# Fitting an antibody Fv to a Campylobacter jejuni DUF4760 protein

The starting design is an antibody Fv that sits against a helical surface of its target, a DUF4760 domain-containing protein from Campylobacter jejuni. All structures and outcomes described here are computed predictions, and none comes from an experiment.

Target sequence: MLKEIKEKPELKRSIIMMMNYFETLQTFIENNRIDEGIIMEHFAHMLKDILERYDCYLNSDDFKKNNPLGLKKLIKLKNRCNTYIS

Starting design: VH: EVQLVESGGALVQPGRSLRLSCAASGFTFSKYDMHWVRQAPGKGLEWVSGISSFSYSIGYADSVKGRFTISRDNAKNSLYLQVNSLRAEDTALYYCVKAYNRFKPKLTSDEDGDYWGQGTLVTVSS VL: DIVMTQFPLSLPVTPGEPASISCRSSQSLKSILSGFTLDWYLQKPGQSPQLLIYLASNRASGVPDRFSGSGSGTDFTLKISRVEAEDVGVYYCMQRYGGWTFGQGTRLEIK

Backbone model:
């Protein structure tokens, strides 16, 4: 996973863009700007799967350098997805 | 109780194909990632492939990429592995595996844990 | 890929004595999303593998408390405080952080 991401800049950019989208989604949920129930009903499984798939990259120094504040939002989003799925 | 029953293993010649199946029961199948793990006779465990609960994420070991295809049918509580272009080194007992949700902070019920089937034997011989 | 290295590969033990099995990964298994993504399995003779320890240190349901897991980063240990005859089998560490990779296995036998 990490090797493939380092070797494919378009893949890395797509992962970062997707994680930025997830961070924004969490912010909207926290501030009641979007209906959490509807989001979880349609997306909880997809969000969990994608976060799990790229977990090793999210914990890398490369990701943290490009997204210094993002991990807190992603952790909160993971927890919300888990609560819904459970 | 959680049960996983594999089928479809056979003795086949190199270059042939098989379809392995796993019937699941005793848990909510669509909540859990599923995997295939194989064990060659007298050898250790080797991960083959995995598929997330709703198939948004699929992975393969390098040794089987392009030859094997994992799939699942949540309506039928079933996991599949299409194994094509079989080689002698693919000879193994193939296990169906239900994976725990590693994002859950603690596994408190029997349904939460990992479960393995008894395996289905694939033998590739000239 | 993450390489998992176990040692020893063979572990003869006298019943009632402690046992220790080490596992080393080629990269850190720390995950801020899920903790340390290192599991331990036991495959008893003639049986399918069964989960003993998940996320480095948690005992799976029904696992006796003589089994414990510890470690962090790249170095992990499974300990059995008092080995019993039913503990015979092959122990595998496995990482599920970036795909799944198993160690080579440690065969525990009674002397």
């Amino acid at each position: 996973m990490l090797k493939e991401i380092k070797e494919k800049p378009e893949l890395k950019r797509s992962i970062i863009m997707m994680m930025n989208y997830f961070e924004t989604l969490q912010t909207f949920i926290e501030n009641n700007r979007i209906d959490e129930g509807i989001i979880m009903e349609h997306f909880a499984h997809m969000l969990k799967d994608i976060l799990e798939r790229y977990d090793c990259y999210l914990n890398s120094d490369d990701f943290k350098k490009n997204n210094p504040l993002g991990l807190k939002k992603l952790i909160k989003l993971k927890n919300r997805c888990n609560t819904y799925i459970s | 109780e959680v049960q996983l029953v594999e089928s479809g293993g056979a003795l086949v010649q190199p270059g042939r194909s098989l379809r392995l199946s796993c019937a699941a029961s005793g848990f909510t199948f669509s909540k859990y990632d599923m995997h295939w793990v194989r064990q060659a006779p007298g050898k250790g465990l080797e991960w083959v492939s995995g598929i997330s609960s709703f198939s948004y994420s699929i992975g393969y070991a390098d040794s089987v990429k392009g030859r094997f295809t994992i799939s699942r049918d949540n309506a039928k509580n079933s996991l599949y592995l299409q194994v094509n272009s079989l080689r002698a080194e693919d000879t193994a007992l193939y296990y169906c595996v239900k994976a725990y949700n590693r994002f859950k902070p603690k596994l408190t019920s029997d349904e939460d844990g990992d479960y393995w089937g008894q395996g289905t034997l694939v033998t590739v011989s000239s | 890929d993450i390489v998992m290295t176990q040692f020893p590969l063979s572990l003869p033990v006298t019943p009632g004595e402690p046992a220790s099995i080490s596992c080393r990964s080629s990269q850190s298994l720390k995950s801020i999303l899920s903790g340390f993504t290192l599991d331990w399995y036991l495959q008893k003779p003639g049986q399918s593998p069964q989960l003993l320890i998940y996320l480095a240190s948690n005992r799976a349901s029904g696992v006796p408390d003589r089994f414990s897991g510890s470690g962090s980063g790249t170095d992990f240990t499974l300990k059995i405080s008092r080995v019993e005859a039913e503990d015979v089998g092959v122990y595998y560490c496995m990482q599920r952080y970036g795909g799944w990779t198993f160690g080579q296995g440690t065969r525990l036998e009674i002397k």

Binder residues are marked heavy or light, and numbering runs sequentially along each chain.

Heavy CDR2 lies against target His45, Met46, Asp49 and Arg53, while heavy Asp33 in CDR1 pairs with target Lys48. From CDR3, heavy Arg102 reaches target Glu52 and Asp55, and heavy Phe103 rests among target Lys48, Leu51, Glu52 and Lys78. Light CDR1 and CDR3 cover the adjoining surface around target Asp55, Asn59 and Ile75.

Each variant is made from, and compared with, the best design so far, called the reference. At first this is the starting design.

## Loops around the target's charged helix

What consequence does heavy Asp33Leu have for binding?

Prediction: Binding becomes much weaker. Heavy Asp33 forms a salt bridge with target Lys48, although it also lies near the like charges of target Asp49 and Glu52. With leucine, the Fv cannot be placed reliably on the target. The salt bridge probably outweighs any repulsion, and aspartate stays.

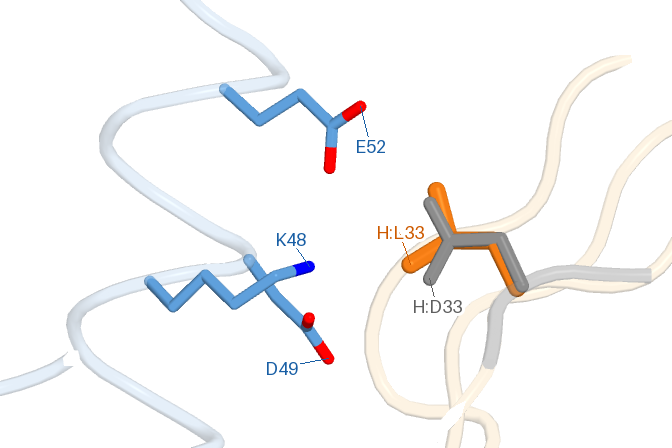
Heavy Asp33Leu is overlaid on the earlier design's pose, with the old side chain gray, the new one orange, and target Lys48, Asp49 and Glu52 blue. Only one of the repeated predictions is pictured each time, with dashes for its possible hydrogen bonds; some don't hold up in repeat predictions, and the text doesn't count them.

Where does the heavy Phe54Tyr variant stand relative to the reference?

Prediction: Level with the reference. Either ring at this CDR2 position leans against target His45. The variant adds hydrogen bonds to target Asp49 from the backbone of heavy Tyr54 and from heavy Ser53, but they bring no clear benefit, so the mutation is not kept.

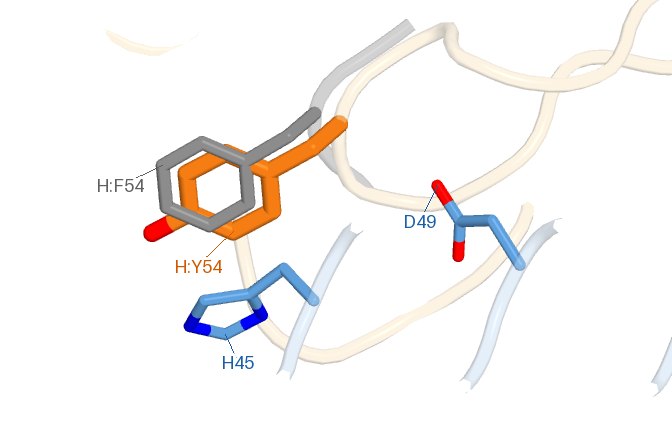
Heavy Phe54Tyr is shown with target His45 and Asp49.

Quick check on light Ser31Arg: gain, loss, or wash?

Prediction: A large loss. Light Ser31 in CDR1 hydrogen-bonds to target Asp55. Arginine could in principle pair with that acid, yet the variant has no dependable modelled pose. The site may need a short hydrogen-bond donor and lack room for a long one. Serine remains.

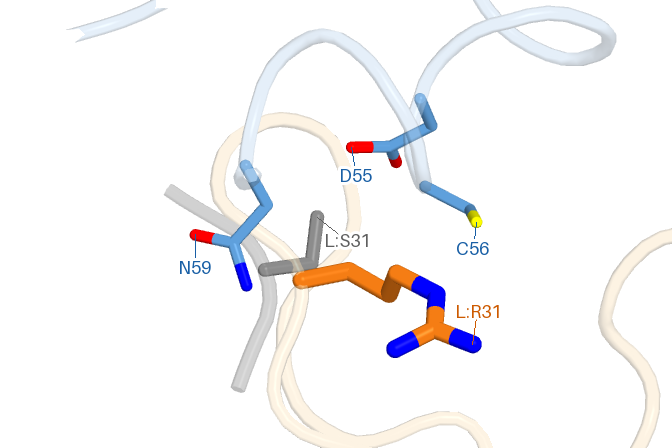
Light Ser31Arg is shown with target Asp55, Cys56 and Asn59.

What does heavy Gly113Ser do to binding?

Prediction: Binding is essentially unchanged. Neither glycine nor serine at this CDR3 position keeps up a contact with the target, so the added hydroxyl seems to have nothing to contribute. The reference keeps glycine.

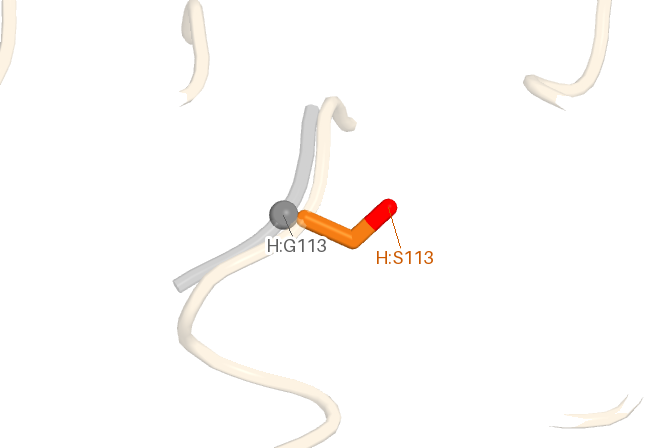
Heavy Gly113Ser is shown with no target residue near enough to draw.

How does heavy Phe54Thr compare with the reference?

Prediction: Ahead of the reference. Phenylalanine touches only target His45, whereas threonine fits against target His45, Met46 and Asp49, and hydrogen-bonds to that aspartate through both backbone and side chain. Heavy Ser53 also gains hydrogen bonds to target Asp49, and heavy Tyr56 exchanges contact with target His45 for target Ile50.

Hydrogen bonds are lost from the heavy Ile58 backbone to target Arg53 and from heavy Arg102 to the target Glu52 backbone. The trade appears worthwhile, perhaps because a small hydroxyl-bearing residue lets the loop gather around the carboxylate. Heavy Phe54Thr is carried forward in the new reference.

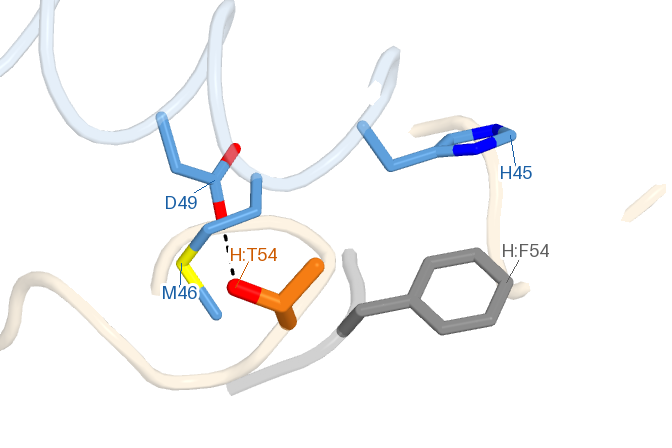
Heavy Phe54Thr is shown with target His45, Met46 and Asp49.

Is heavy Asp33Ala a gain, a loss, or a wash?

Prediction: A large loss. Alanine gives up the salt bridge with target Lys48 and makes no lasting contact in its place. Since both a small and a larger nonpolar residue fare badly here, the missing carboxylate is a likelier cause than size. Aspartate is retained.

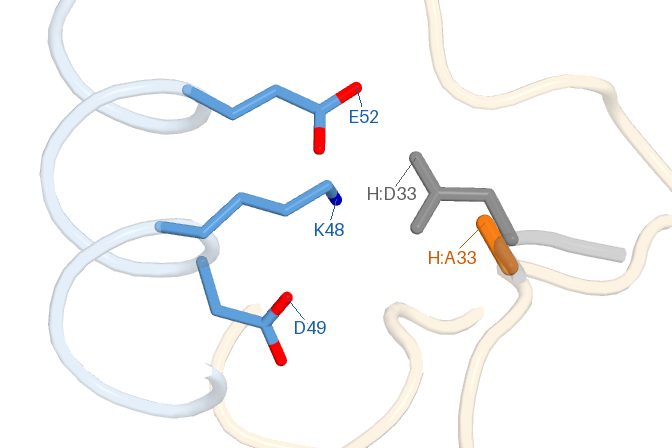
Heavy Asp33Ala is shown with target Lys48, Asp49 and Glu52.

## Light CDR1

What consequence does light Ser31Tyr have for binding?

Prediction: Binding becomes much weaker. Tyrosine rests against target Cys56 instead of hydrogen-bonding to target Asp55. The backbones of light Ile32 and Leu33 gain hydrogen bonds to that aspartate, but heavy Arg102 loses its salt bridge to it, and light Tyr97 loses its hydrogen bond to target Asn59. Together with the arginine result, this suggests that bulk here upsets a polar network shared by both chains. Serine stays.

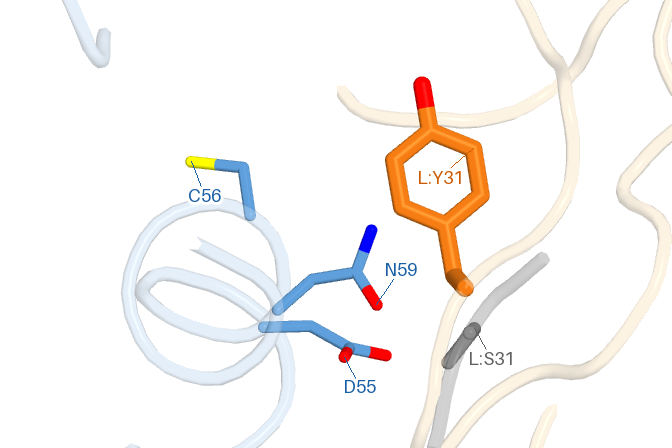
Light Ser31Tyr is shown with target Asp55, Cys56 and Asn59.

Where does light Leu33Ile stand against the reference?

Prediction: Behind the reference. Leucine contacts target Leu51, Asp55 and Ile75. Isoleucine keeps the backbone hydrogen bond to target Lys78 but lies against target Glu52 and Asp55, leaving the nonpolar partners. Among other shifts, light Ile32 loses target Ile75, and heavy Asn101 loses its hydrogen bond to target Asn82. Branching nearer the backbone probably suits this spot less well, and leucine is kept.

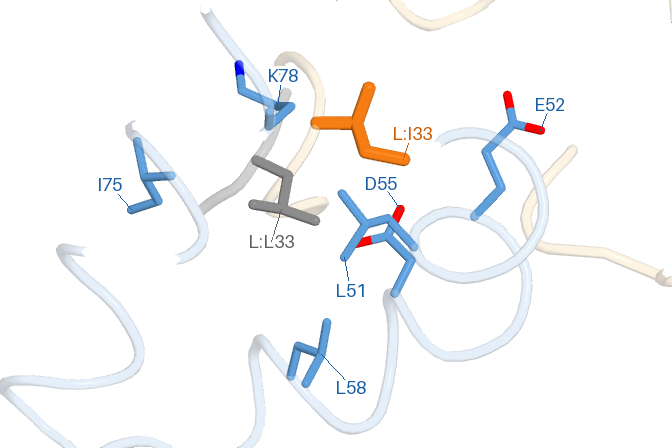
Light Leu33Ile is shown with target Leu51, Glu52, Asp55, Leu58, Ile75 and Lys78.

Quick check on light Ile32Met: gain, loss, or wash?

Prediction: A gain. The backbone hydrogen bond to target Asn59 persists, while the side chain's packing moves from target Asn59 and Ile75 to target Leu71. Methionine is longer and more flexible, which may let it settle on nonpolar surface beyond isoleucine's reach, even though light Leu33 loses touch with target Leu51. Light Ile32Met joins heavy Phe54Thr in the reference.

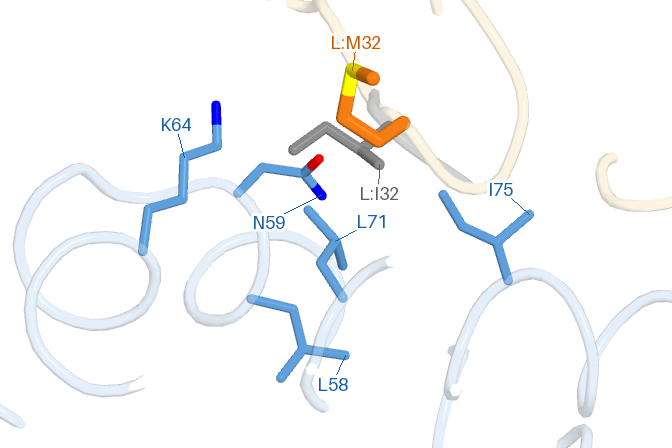
Light Ile32Met is shown with target Leu58, Asn59, Lys64, Leu71 and Ile75.

## Heavy-chain loops

What effect does heavy Lys104Leu have on binding?

Prediction: None to speak of. Lysine at this CDR3 position only grazes target Asn82 and Ser86. Leucine sits more firmly against target Asn82, but a contact that the reference makes between heavy Lys31 and target Ile85 disappears. These changes may offset each other, and lysine remains.

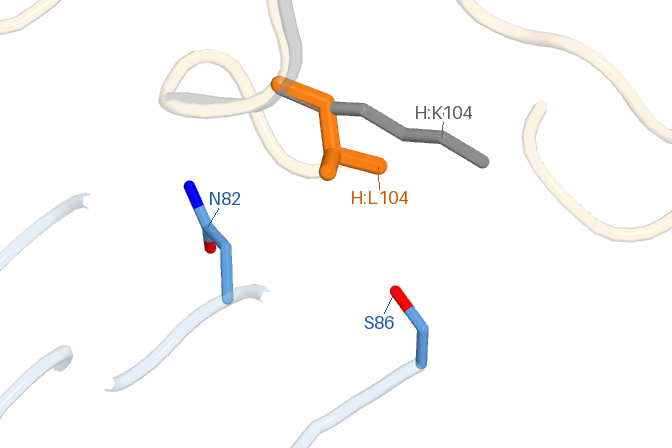
Heavy Lys104Leu is shown with target Asn82 and Ser86.

Where does heavy Phe103Ile fall relative to the reference?

Prediction: Behind the reference. Isoleucine preserves the contacts with target Lys48, Glu52 and Lys78 and the backbone hydrogen bond to target Asn82, but swaps target Leu51 for Ile85. Light CDR1 repacks, heavy Lys31 leaves target Ile85, and heavy Asn101 no longer bonds to target Asn82. The broad aromatic ring likely fills the space between the target's helices better, so it stays.

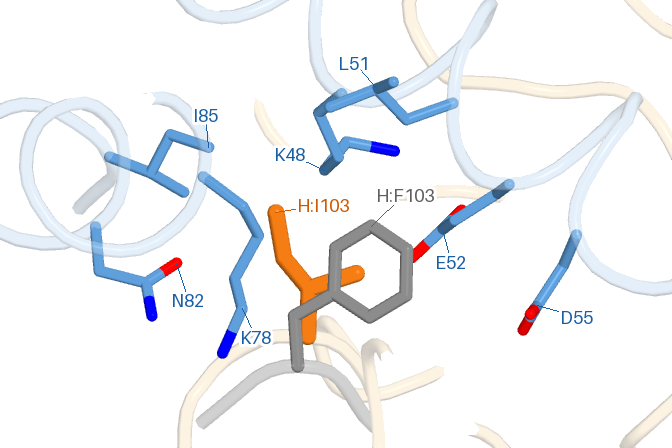
Heavy Phe103Ile is shown among target residues including Lys48, Leu51, Glu52, Lys78, Asn82 and Ile85.

Heavy Ser30Thr: gain, loss, or wash?

Prediction: A wash. Both residues merely brush target His45 from CDR1. An extra methyl group at the rim apparently matters little, and the reference is unchanged.

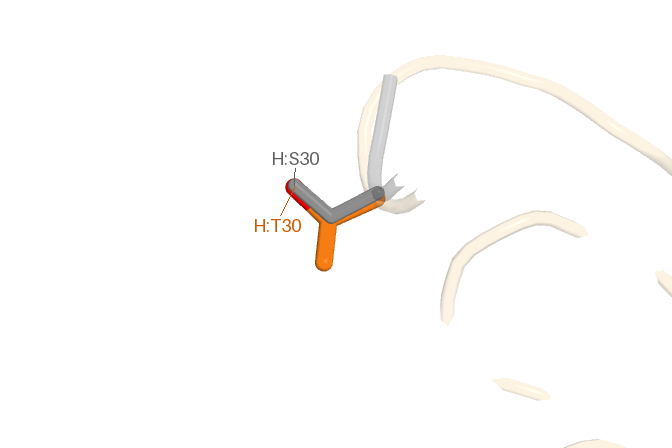
Heavy Ser30Thr is shown without any target residue close enough to be drawn.

What consequence does heavy Thr54Ile have for binding?

Prediction: Binding becomes much weaker. Isoleucine touches only target His45, losing threonine's packing against target Met46 and Asp49 and its hydrogen bonds to the latter. The heavy Ser53 backbone also releases target Asp49, and heavy Tyr56 loses target Ile50 and Arg53. Isoleucine branches like threonine but is larger and has no hydroxyl, so threonine's advantage probably comes from being compact and polar. Threonine is retained.

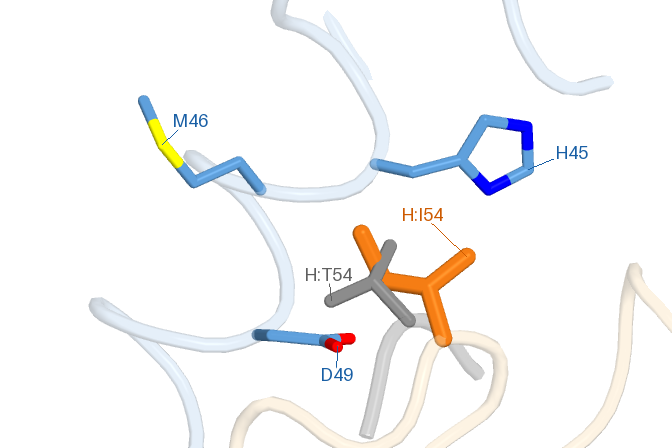
Heavy Thr54Ile is shown with target His45, Met46 and Asp49.

## Around target Asp55, Asn59 and Asn82

How does light Tyr97Phe stand relative to the reference?

Prediction: Level with the reference. This CDR3 ring still lies across target Asp55, Cys56 and Asn59, and only the hydrogen bond to the asparagine goes. Packing seems to matter more here than the hydroxyl does. With nothing gained, tyrosine stays.

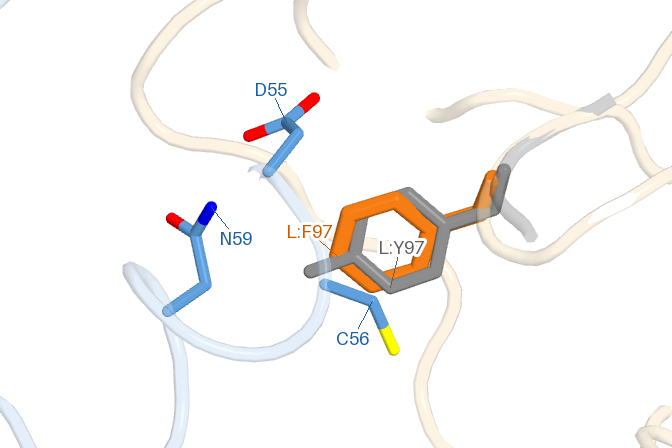
Light Tyr97Phe is shown with target Asp55, Cys56 and Asn59.

Quick check on heavy Asn101Gln: gain, loss, or wash?

Prediction: A loss. Heavy Asn101 in CDR3 hydrogen-bonds to target Asn82, whereas glutamine only skims target Ile85 and Ser86. The amide is the same, but an extra methylene presumably carries it past its partner. Asparagine is kept.

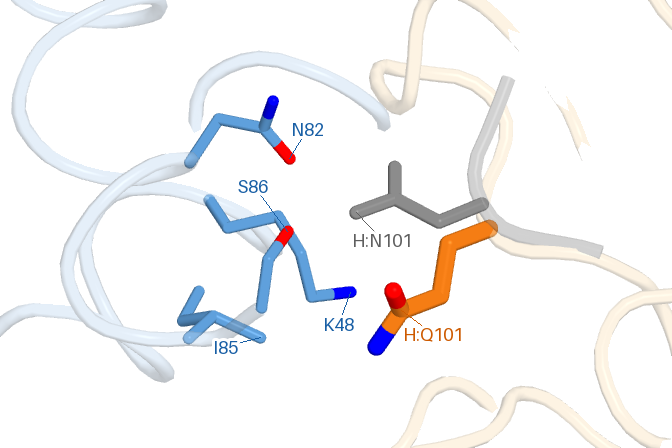
Heavy Asn101Gln is shown with target Lys48, Asn82, Ile85 and Ser86.

What does light Leu33Ala do to binding?

Prediction: Binding becomes much weaker. In the reference, leucine nestles against target Asp55 and Ile75, and its backbone hydrogen-bonds to target Lys78. The alanine variant yields no trustworthy arrangement from which to read contacts. Taken with the isoleucine result, this suggests that both the size and the shape of leucine count. The mutation is dropped.

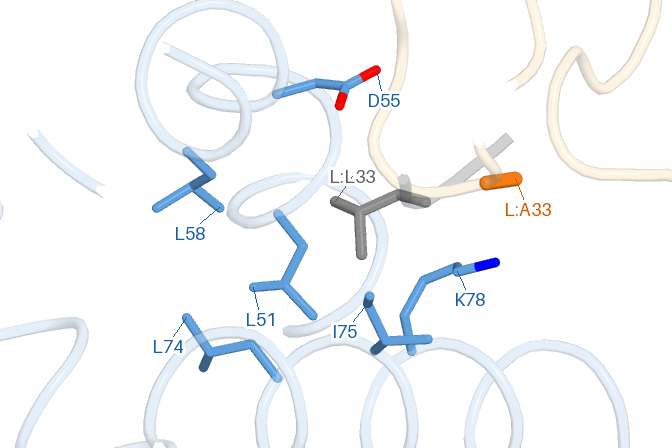
Light Leu33Ala is shown with target Leu51, Asp55, Leu58, Leu74, Ile75 and Lys78.

## The whole interface

The best design overall carries heavy Phe54Thr and light Ile32Met. It is predicted to bind far better than the starting design, and its interface is modelled with confidence.

Final design: VH: EVQLVESGGALVQPGRSLRLSCAASGFTFSKYDMHWVRQAPGKGLEWVSGISSTSYSIGYADSVKGRFTISRDNAKNSLYLQVNSLRAEDTALYYCVKAYNRFKPKLTSDEDGDYWGQGTLVTVSS VL: DIVMTQFPLSLPVTPGEPASISCRSSQSLKSMLSGFTLDWYLQKPGQSPQLLIYLASNRASGVPDRFSGSGSGTDFTLKISRVEAEDVGVYYCMQRYGGWTFGQGTRLEIK

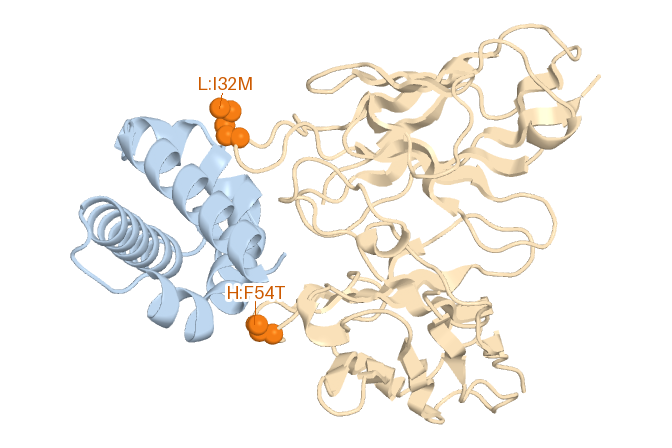
The whole final complex is shown with the target pale blue, the binder pale orange, and the side chains that differ from the start as orange spheres.

What does this target want from a binder?

The predictions favor short polar side chains facing the target's charged and polar groups. These are aspartate at heavy 33 for target Lys48, threonine at heavy 54 for target Asp49, asparagine at heavy 101 for target Asn82, and serine at light 31 for target Asp55. Heavy Tyr56 and Arg102 also make contacts, but no variant tests them directly.

For packing, the predictions favor phenylalanine at heavy 103, leucine at light 33 against target Ile75, and methionine at light 32 reaching target Leu71. Either tyrosine or phenylalanine serves at light 97, and the mutations tried at heavy 30, 104 and 113 make little difference.

They argue against a nonpolar residue at heavy 33, bulk at light 31, a larger hydrophobic residue in place of heavy Thr54, and a longer amide at heavy 101. Trimming light Leu33 to alanine is expected to weaken binding greatly, and even isoleucine at light 33 or heavy 103 has a predicted cost, so nonpolar residues here appear to need a matching shape as well.